The starting design is a nanobody against the bifunctional chorismate mutase/prephenate dehydratase (pheA) of Buchnera aphidicola subsp. Baizongia pistaciae. It lays an aromatic-rich CDR3 against the enzyme, meets charged and polar groups with CDR2, and extends the interface along its framework. All structures and binding outcomes here are predictions from computed models, not measurements.

Target sequence: MTLKNALLAFRNAINILDKNLINLLAKRKQLSLNIAHTKVKNNYPVRDIEREQMLLKNLTILGEKHFLNKKYIESLFSIILEDSVLTQKKWIKKYNLNKYKLEKISFLGSFGSYSHLAAQKYAKKHSKILTDKIYKNFSDVITSVEQQQSTYAILPIENQSSGLIIEVYKLLQKTPLFIIGNIYIHANHCLLAKKYTPILKIQKIYSHIQPFKQCSKFISLFPNWKLSNTTSTSEAIQHVAKENDNTIAALGNESYGELNKLEVIAKNISNKRNNITQFIILAQKKTYITNKKTHLKTIILISKKNENCEKIIRNILHKNKITLLKLKYYVTSKVLLEKIFFIEIENIYCIKHILKQFTIEIKCIKILGCF

Starting nanobody: QVQLVESGGGVVQPGRSLRLSCAASGFTFDDYYMGWYRQAPGKQRELVASIRSEGDYTDYAFSVKGRFTISRDNSKNTMYLQMNSLKPEDTAVYYCARGYHNGYDYWFSVWGQGTQVTVSS

The two are predicted to dock like this:
């Protein structure tokens, strides 16, 4: 190996290590936010000098065990601790300012479900603090926003493995609510068990039908595993967490596993890496559109159309130089050749000109949202 | 009033067949995902099979795939489970359930009272 090639290899290795360091700092910062939540709940002060001093002492001892200079470690973690204190103070100040204006987001699922993760992602993306409202069916989720019991609803519309969620599409045809955004959740199924559980000691796996199907190649590597179906991945994780048993594990999402104090035994175990679910957000009020936005998404529903509707749609969009981002449909009657189309387009200006052309050639059209 | 009523359970010998029915009332049947669950004594309730609102997509637990067939007749508001080649381990109370599926999880919120299936010599 030439000297030049050796330097490149070492520099590449350092780049990888630096990415890992940043990821760990980000995770540590997230934990600081969780601590802020706990401190507000229990009226604890943000700064705990005794704790900080003990932590620095322990870290310098650990650092010296790994041949790191004491003053170097003290300086590094002092900066990290001060950032943690500032992060907690900023969060608590924002939390107190929003205390009396809590907006609610409705979804079907449970705490720790992928719908819950989608709601959290939406709140974070838009710098909102939202109260979760969980319902037993999609209709009640939508009704909660129609009756102003909640501000937002979040519902899945498509999963890459199972396709369109037709039950939600049927509700979208009836509701006066607007789509104001979307969130994509990637299912990274993990094998989850109690801490220090050796994978070879596992005898029984809990989950429901879909994750077992989606992870079947990985599961086949362990033919002695017994598979037990639960009603949800959240239930599977809760069961494993509750039992004092190092021979059981669950398939589910990493975040809910960590919430229930389970360890990730294996990651990225799905047969396909592209298991993404698209969620939409519904609200009574349309998204505010400013002159600064040049690439808006418009979602349109087209129903009860004769054959060639797809060709007509594509021709109209082509004539008007409008980008078709997504076209999906489901069949309502094979006998009558009836389809309902859901179309996502990119547009720069008012869609009313395009709607006039659609109305001439297509009988039924509904704008679901522009955002 | 939303109601699910299971029928068709009984005692049979190993290798025989049974057909379960679930009659639904009080709601629009074809708006919902439907499922069959079972619970053996001392065990957790487990999903056996599921079927989409149009009847065009089905899933099965590994333990019953190839032996059980789920179906629905939306004109009769009825869901079925054809159980062939029954084994003693299929012995359980079988429940009809109404709910949704989002590609990751089932969410079933309405349950029937259950029907007993016993497979023994």
């Amino acid at each position: 190996m030439t000297l030049k090639n050796a330097l490149l290899a070492f520099r590449n290795a350092i780049n990888i290590l630096d990415k890992n360091l940043i990821n760990l700092l980000a995770k540590r910062k997230q934990l600081s936010l969780n601590i802020a939540h706990t401190k507000v709940k229990n009226n604890y002060p943000v700064r705990d000098i005794e704790r900080e001093q003990m932590l620095l002492k322990n870290l310098t001892i650990l650092g010296e065990k790994h041949f790191l200079n004491k003053k170097y470690i003290e300086s590094l973690f002092s900066i990290i601790l001060e950032d943690s204190v500032l992060t907690q103070k900023k969060w608590i100040k924002k939390y107190n300012l929003n205390k009396y204006k809590l907006e609610k987001i409705s979804f079907l699922g449970s705490f720790g479900s992928y719908s819950h993760l989608a709601a959290q992602k939406y709140a974070k993306k838009h710098s909102k603090i939202l109260t979760d409202k969980i319902y037993k069916n999609f209709s009640d989720v939508i009704t909660s926003v129609e009756q102003q019991q909640s501000t937002y609803a979040i519902l899945p519309i498509e999963n890459q493995s199972s396709g369109l969620i037709i039950e939600v599409y049927k509700l979208l045809q009836k509701t006066p609510l607007f789509i104001i955004g979307n969130i994509y959740i990637h299912a990274n199924h993990c094998l989850l068990a109690k801490k220090y559980t050796p994978i070879l000691k596992i005898q029984k796996i809990y989950s429901h039908i879909q994750p077992f199907k989606q992870c079947s190649k990985f599961i086949s590597l362990f033919p002695n595993w017994k598979l037990s179906n639960t009603t949800s991945t959240s239930e599977a994780i809760q069961h494993v967490a509750k039992e004092n048993d190092n021979t059981i594990a669950a398939l589910g999402n990493e975040s809910y596993g960590e919430l229930n104090k389970l360890e990730v035994i294996a990651k990225n175990i799905s047969n396909k890496r592209n298991n993404i679910t698209q969620f939409i957000i519904l609200a009574q009020k349309k998204t505010y559109i400013t002159n600064k936005k040049t690439h808006l998404k418009t979602i349109i529903l087209i129903s009860k159309k004769n054959e060639n509707c797809e060709k007509i749609i594509r021709n109209i969009l082509h004539k008007n130089k409008i980008t078709l981002l997504k076209l999906k449909y489901y069949v309502t009657s094979k006998v009558l050749l009836e389809k309902i189309f859901f179309i996502e387009i990119e547009n720069i200006y008012c869609i009313k000109h395009i709607l006039k052309q659609f109305t001439i050639e297509i009988k039924c059209i509904k704008i679901l949202g522009c955002f | 009033q939303v109601q699910l009523v299971e029928s068709g359970g009984g005692v049979v010998q190993p290798g025989r067949s049974l057909r379960l029915s679930c009659a639904a009332s009080g709601f629009t049947f074809d708006d919902y995902y439907m499922g069959w669950y079972r619970q053996a004594p001392g065990k957790q309730r487990e999903l056996v099979a599921s079927i989409r609102s149009e009847g065009d997509y089905t899933d099965y637990a590994f333990s019953v795939k190839g032996r059980f067939t789920i179906s629905r007749d939306n004109s009769k508001n009825t869901m079925y489970l054809q159980m062939n080649s029954l084994k003693p381990e299929d012995t359980a109370v079988y429940y009809c359930a109404r709910g949704y599926h989002n590609g990751y999880d089932y969410w079933f919120s309405v349950w029937g009272q259950g029907t007993q299936v016993t497979v023994s010599s």

Residues are numbered sequentially along each chain, not by an antibody scheme. Each candidate is compared with its parent, the best design up to that point.

The first candidate carries S53->K in CDR2, and the predicted verdict is destabilizing for binding. The serine rests against target E167 and hydrogen bonds to it. Lysine might seem a natural partner for that acid, but the model cannot place the complex reliably, so the cause remains uncertain.

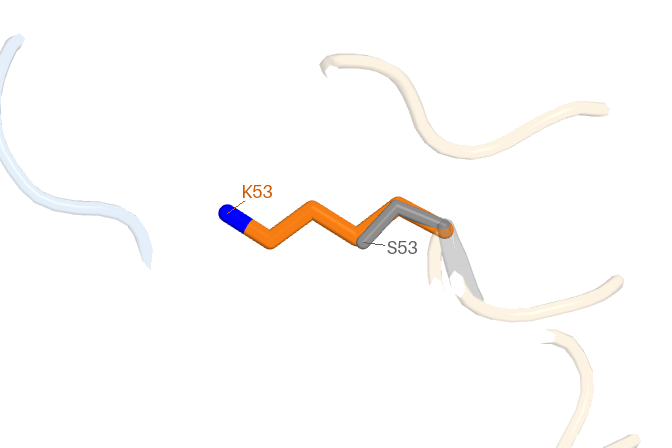
S53->K with the parent overlaid on the new pose, the old side chain gray and the new one orange; target residues, blue in close-ups, are too distant to appear here. Dashes in these pictures mark polar contacts in a single prediction; some don't hold up in repeat predictions, and the text doesn't count them.

Here S109->D, in CDR3, raises predicted binding, and the candidate becomes the parent. Serine only grazes target K136 and aspartate only grazes target N137, while binder Y104 gives up hydrogen bonds to target I185 and T277. A negative charge near K136 may help, but the contacts do not explain the gain.

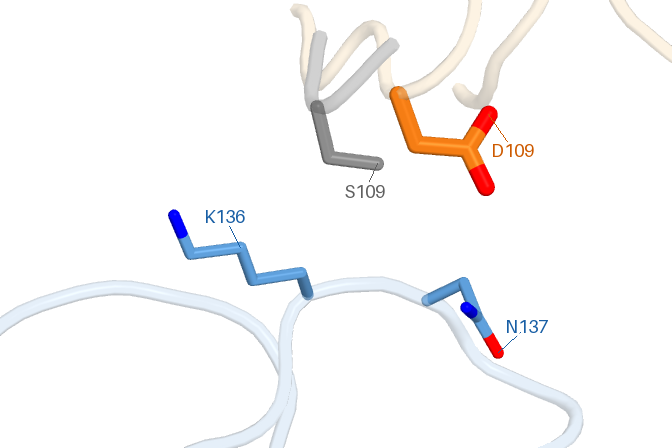
S109->D beside target K136 and N137.

Computed against the parent, Y104->S in CDR3 is roughly flat for binding and is not kept. The tyrosine lies against target Y114 and T277 and bonds to the backbone of S115. Serine retains the Y114 contact and bonds through its own backbone to target H208, which suggests that the ring is dispensable.

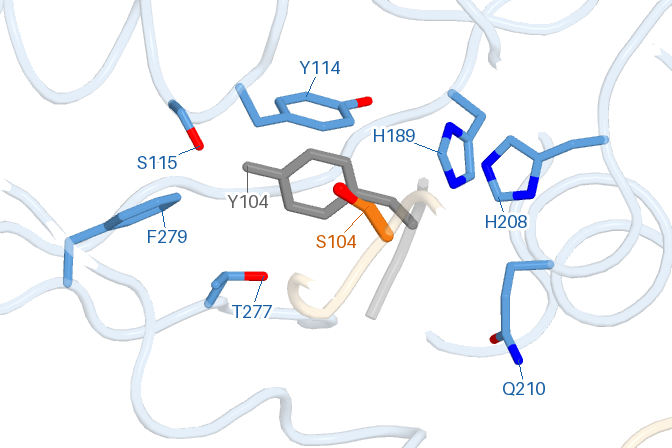
Y104->S among target Y114, S115, H208 and T277.

Grafting G103->N onto the parent greatly loosens its predicted grip. The backbone of this CDR3 glycine hydrogen bonds to target Q214, whereas the asparagine candidate has no dependable binding geometry. The loop may need glycine's flexibility, or may lack room for a side chain.

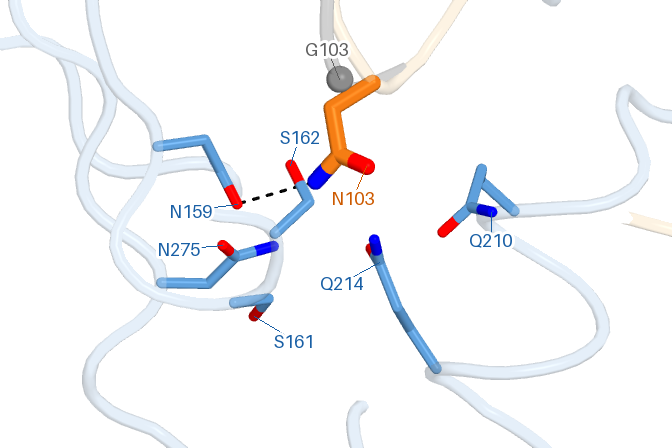
G103->N near target N159, S162, Q210 and Q214.

The expected consequence of H101->Q in CDR3 is weakened binding. Histidine sits against target Q210, while glutamine hydrogen bonds to target S162 instead. Binder S53 and Y100 also lose interactions with target E167, and a new bond to it from the backbone of binder Y33 apparently does not compensate.

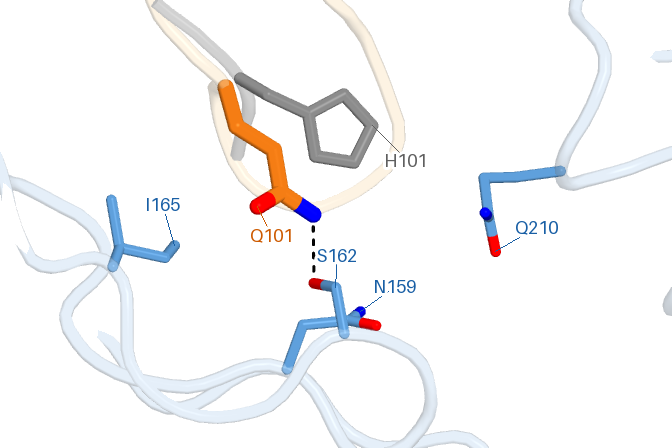
H101->Q with target S162 and Q210.

With Y104->T in place, the modelled target is engaged about as well as by the parent, which is retained. Like serine, threonine touches target Y114 and makes a backbone bond to H208, leaving T277 and S115. A small, neutral side chain again seems an even trade for tyrosine.

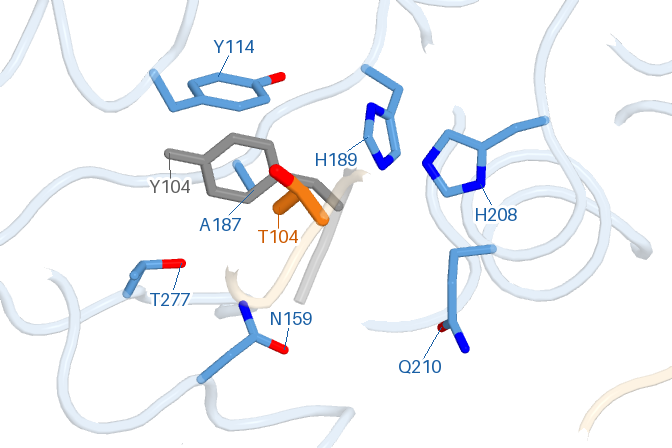
Y104->T near target Y114, H208 and T277.

The next candidate carries Y104->D, predicted to be strongly stabilizing for binding, and it becomes the parent. Of the tyrosine's contacts, aspartate keeps only target Y114. Over in CDR2, binder E54 gains packing against target K170 and T332 and a bond to the backbone of S333. Since serine and threonine bring no advantage, charge is a likelier cause than small size, although no salt bridge to the aspartate appears.

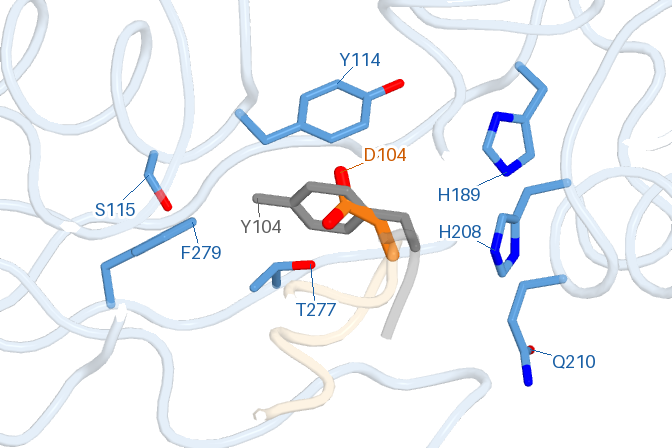
Y104->D among target Y114, H189 and H208.

Here R52->K, in CDR2, sharply lowers predicted binding. Arginine leans on target I166, whereas lysine bonds to the target backbone at S162 and L164, and neighbouring binder S53 loses its hydrogen bonds to E167. The charge is unchanged, so arginine's shape probably helps to seat the loop.

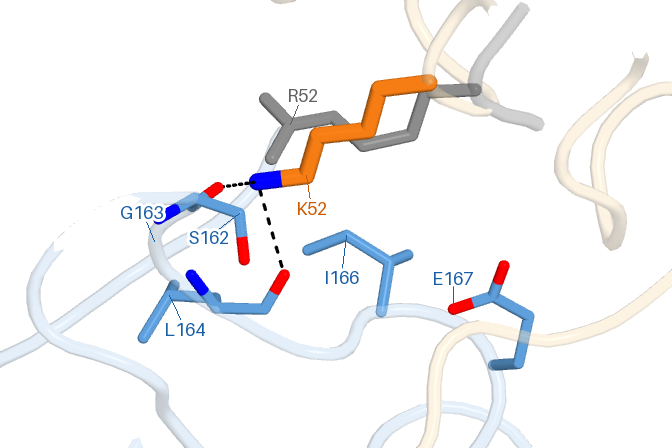
R52->K beside target S162, L164, I166 and E167.

Computed against the parent, the CDR3 pair N102->V and D109->W is strongly negative for binding. In the parent, N102 just brushes a largely hydrophobic target patch that includes F138 and P156, while D109 rests on target K136 and hydrogen bonds to N137. The candidate yields no trustworthy complex, and neither mutation can be blamed alone.

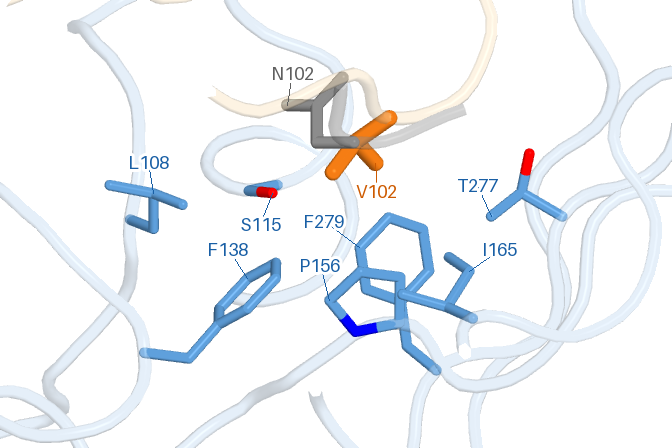
N102->V near target L108, F138, P156 and I165.

Grafting N102->T and D105->E onto the parent improves its predicted grip, and both are carried forward. Threonine settles against target F138 and P156, which asparagine only skims. Aspartate at 105 already touches target S232 and bonds to T233; glutamate keeps these contacts, adds hydrogen bonds to H208 and S232, and lies against T233 as well. Threonine's methyl group and glutamate's longer reach could both contribute, but their shares cannot be separated.

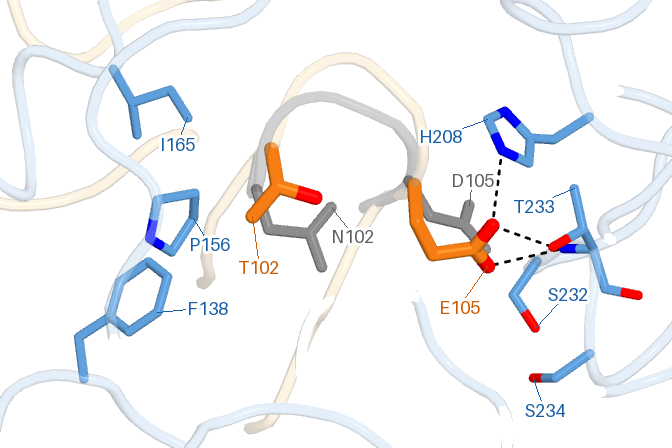
N102->T and D105->E with target F138, P156, H208, S232 and T233.

The expected consequence of Y33->G in CDR1, together with E105->D, is greatly weakened binding. Glycine replaces the ring's packing on target E167 with a backbone hydrogen bond. The shorter acid still bonds to target H208 but lets go of S232 and T233. Either loss, or both, could account for the drop.

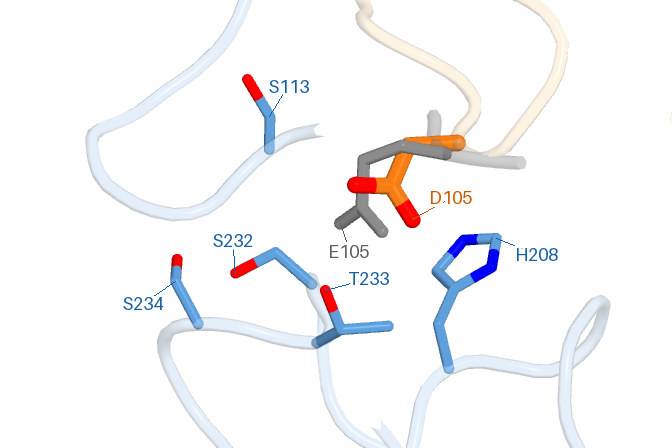
E105->D beside target H208, S232 and T233.

With E54->Q in place in CDR2, the modelled target is engaged far worse than by the parent. Glutamate forms a salt bridge with target K170 and nestles among I166, Y330 and T332. Glutamine keeps I166 and hydrogen bonds to K170 and the backbone of target V331, but loses the ion pair and the other packing. As the two side chains are similar in size, charge is the probable difference.

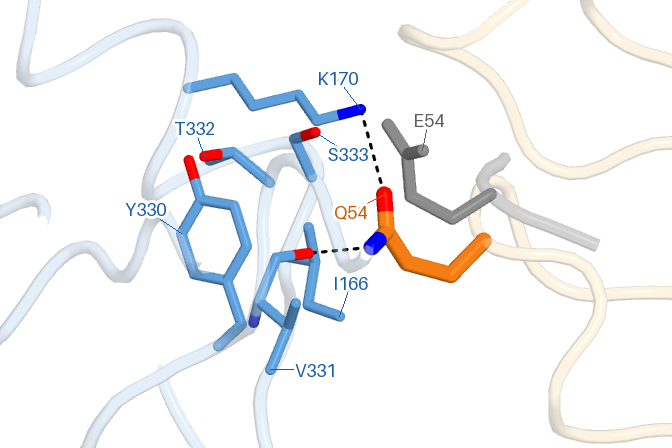
E54->Q among target I166, K170, Y330, V331 and T332.

Another candidate carries S53->Y, and the predicted verdict is strongly destabilizing for binding. In this parent, serine hydrogen bonds to target E167 and K170. Tyrosine still engages E167 and adds target I166, but the bond to K170 and the binder backbone's bond to E167 disappear, and CDR1 contacts rearrange. Together with the lysine result, this suggests a site that suits a small residue.

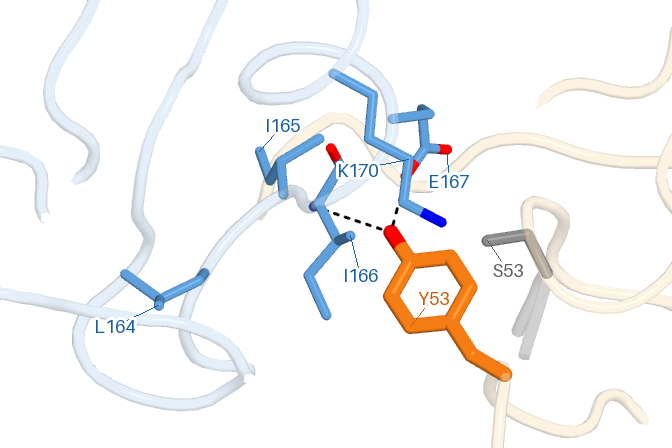
S53->Y near target I166, E167 and K170.

Here Y100->W, in CDR3, lowers predicted binding. Both rings cover target L108, N137 and F138, but tryptophan lacks tyrosine's hydrogen bond to N137 and its contact with E167. Binder Y32 also loses its bond to N137. The phenol appears better matched to this partly polar surface.

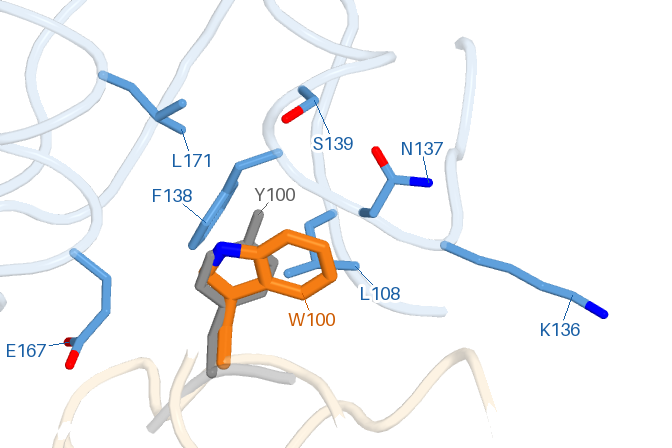
Y100->W with target L108, N137, F138 and E167.

The best design overall combines N102->T, Y104->D, D105->E and S109->D, all in CDR3. It is predicted to bind far better than the start, and its interface is modelled with confidence.

Final nanobody: QVQLVESGGGVVQPGRSLRLSCAASGFTFDDYYMGWYRQAPGKQRELVASIRSEGDYTDYAFSVKGRFTISRDNSKNTMYLQMNSLKPEDTAVYYCARGYHTGDEYWFDVWGQGTQVTVSS

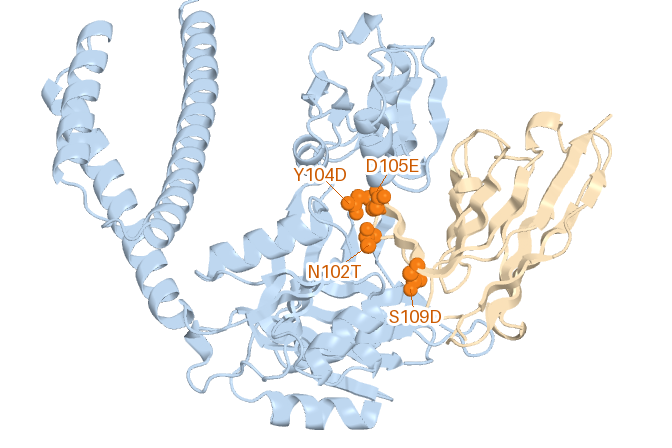
The whole final complex, with the target pale blue, the binder pale orange and the side chains that differ from the start as orange spheres.

Against this target, the predictions favor a CDR3 that mixes acids with well-placed rings. They prefer aspartate at binder position 104, beside target Y114, and at 109, beside K136 and N137, with tyrosine at 100 over L108 and F138. As a pair, they favor threonine at 102 against target F138 and P156, and glutamate at 105 reaching H208, S232 and T233. In CDR2 they favor arginine at 52 on target I166, a small hydrogen-bonding serine at 53 for E167, and a negative charge at 54 for K170. Framework contacts with target I209, F212 and T231 broaden the interface, though no mutation tests them.

The predictions argue against bulk at binder position 53, a neutral amide at 54, lysine at 52, tryptophan at 100, glutamine for H101 and asparagine for G103. They also disfavor valine at 102 combined with tryptophan at 109, and removing the Y33 ring while shortening E105.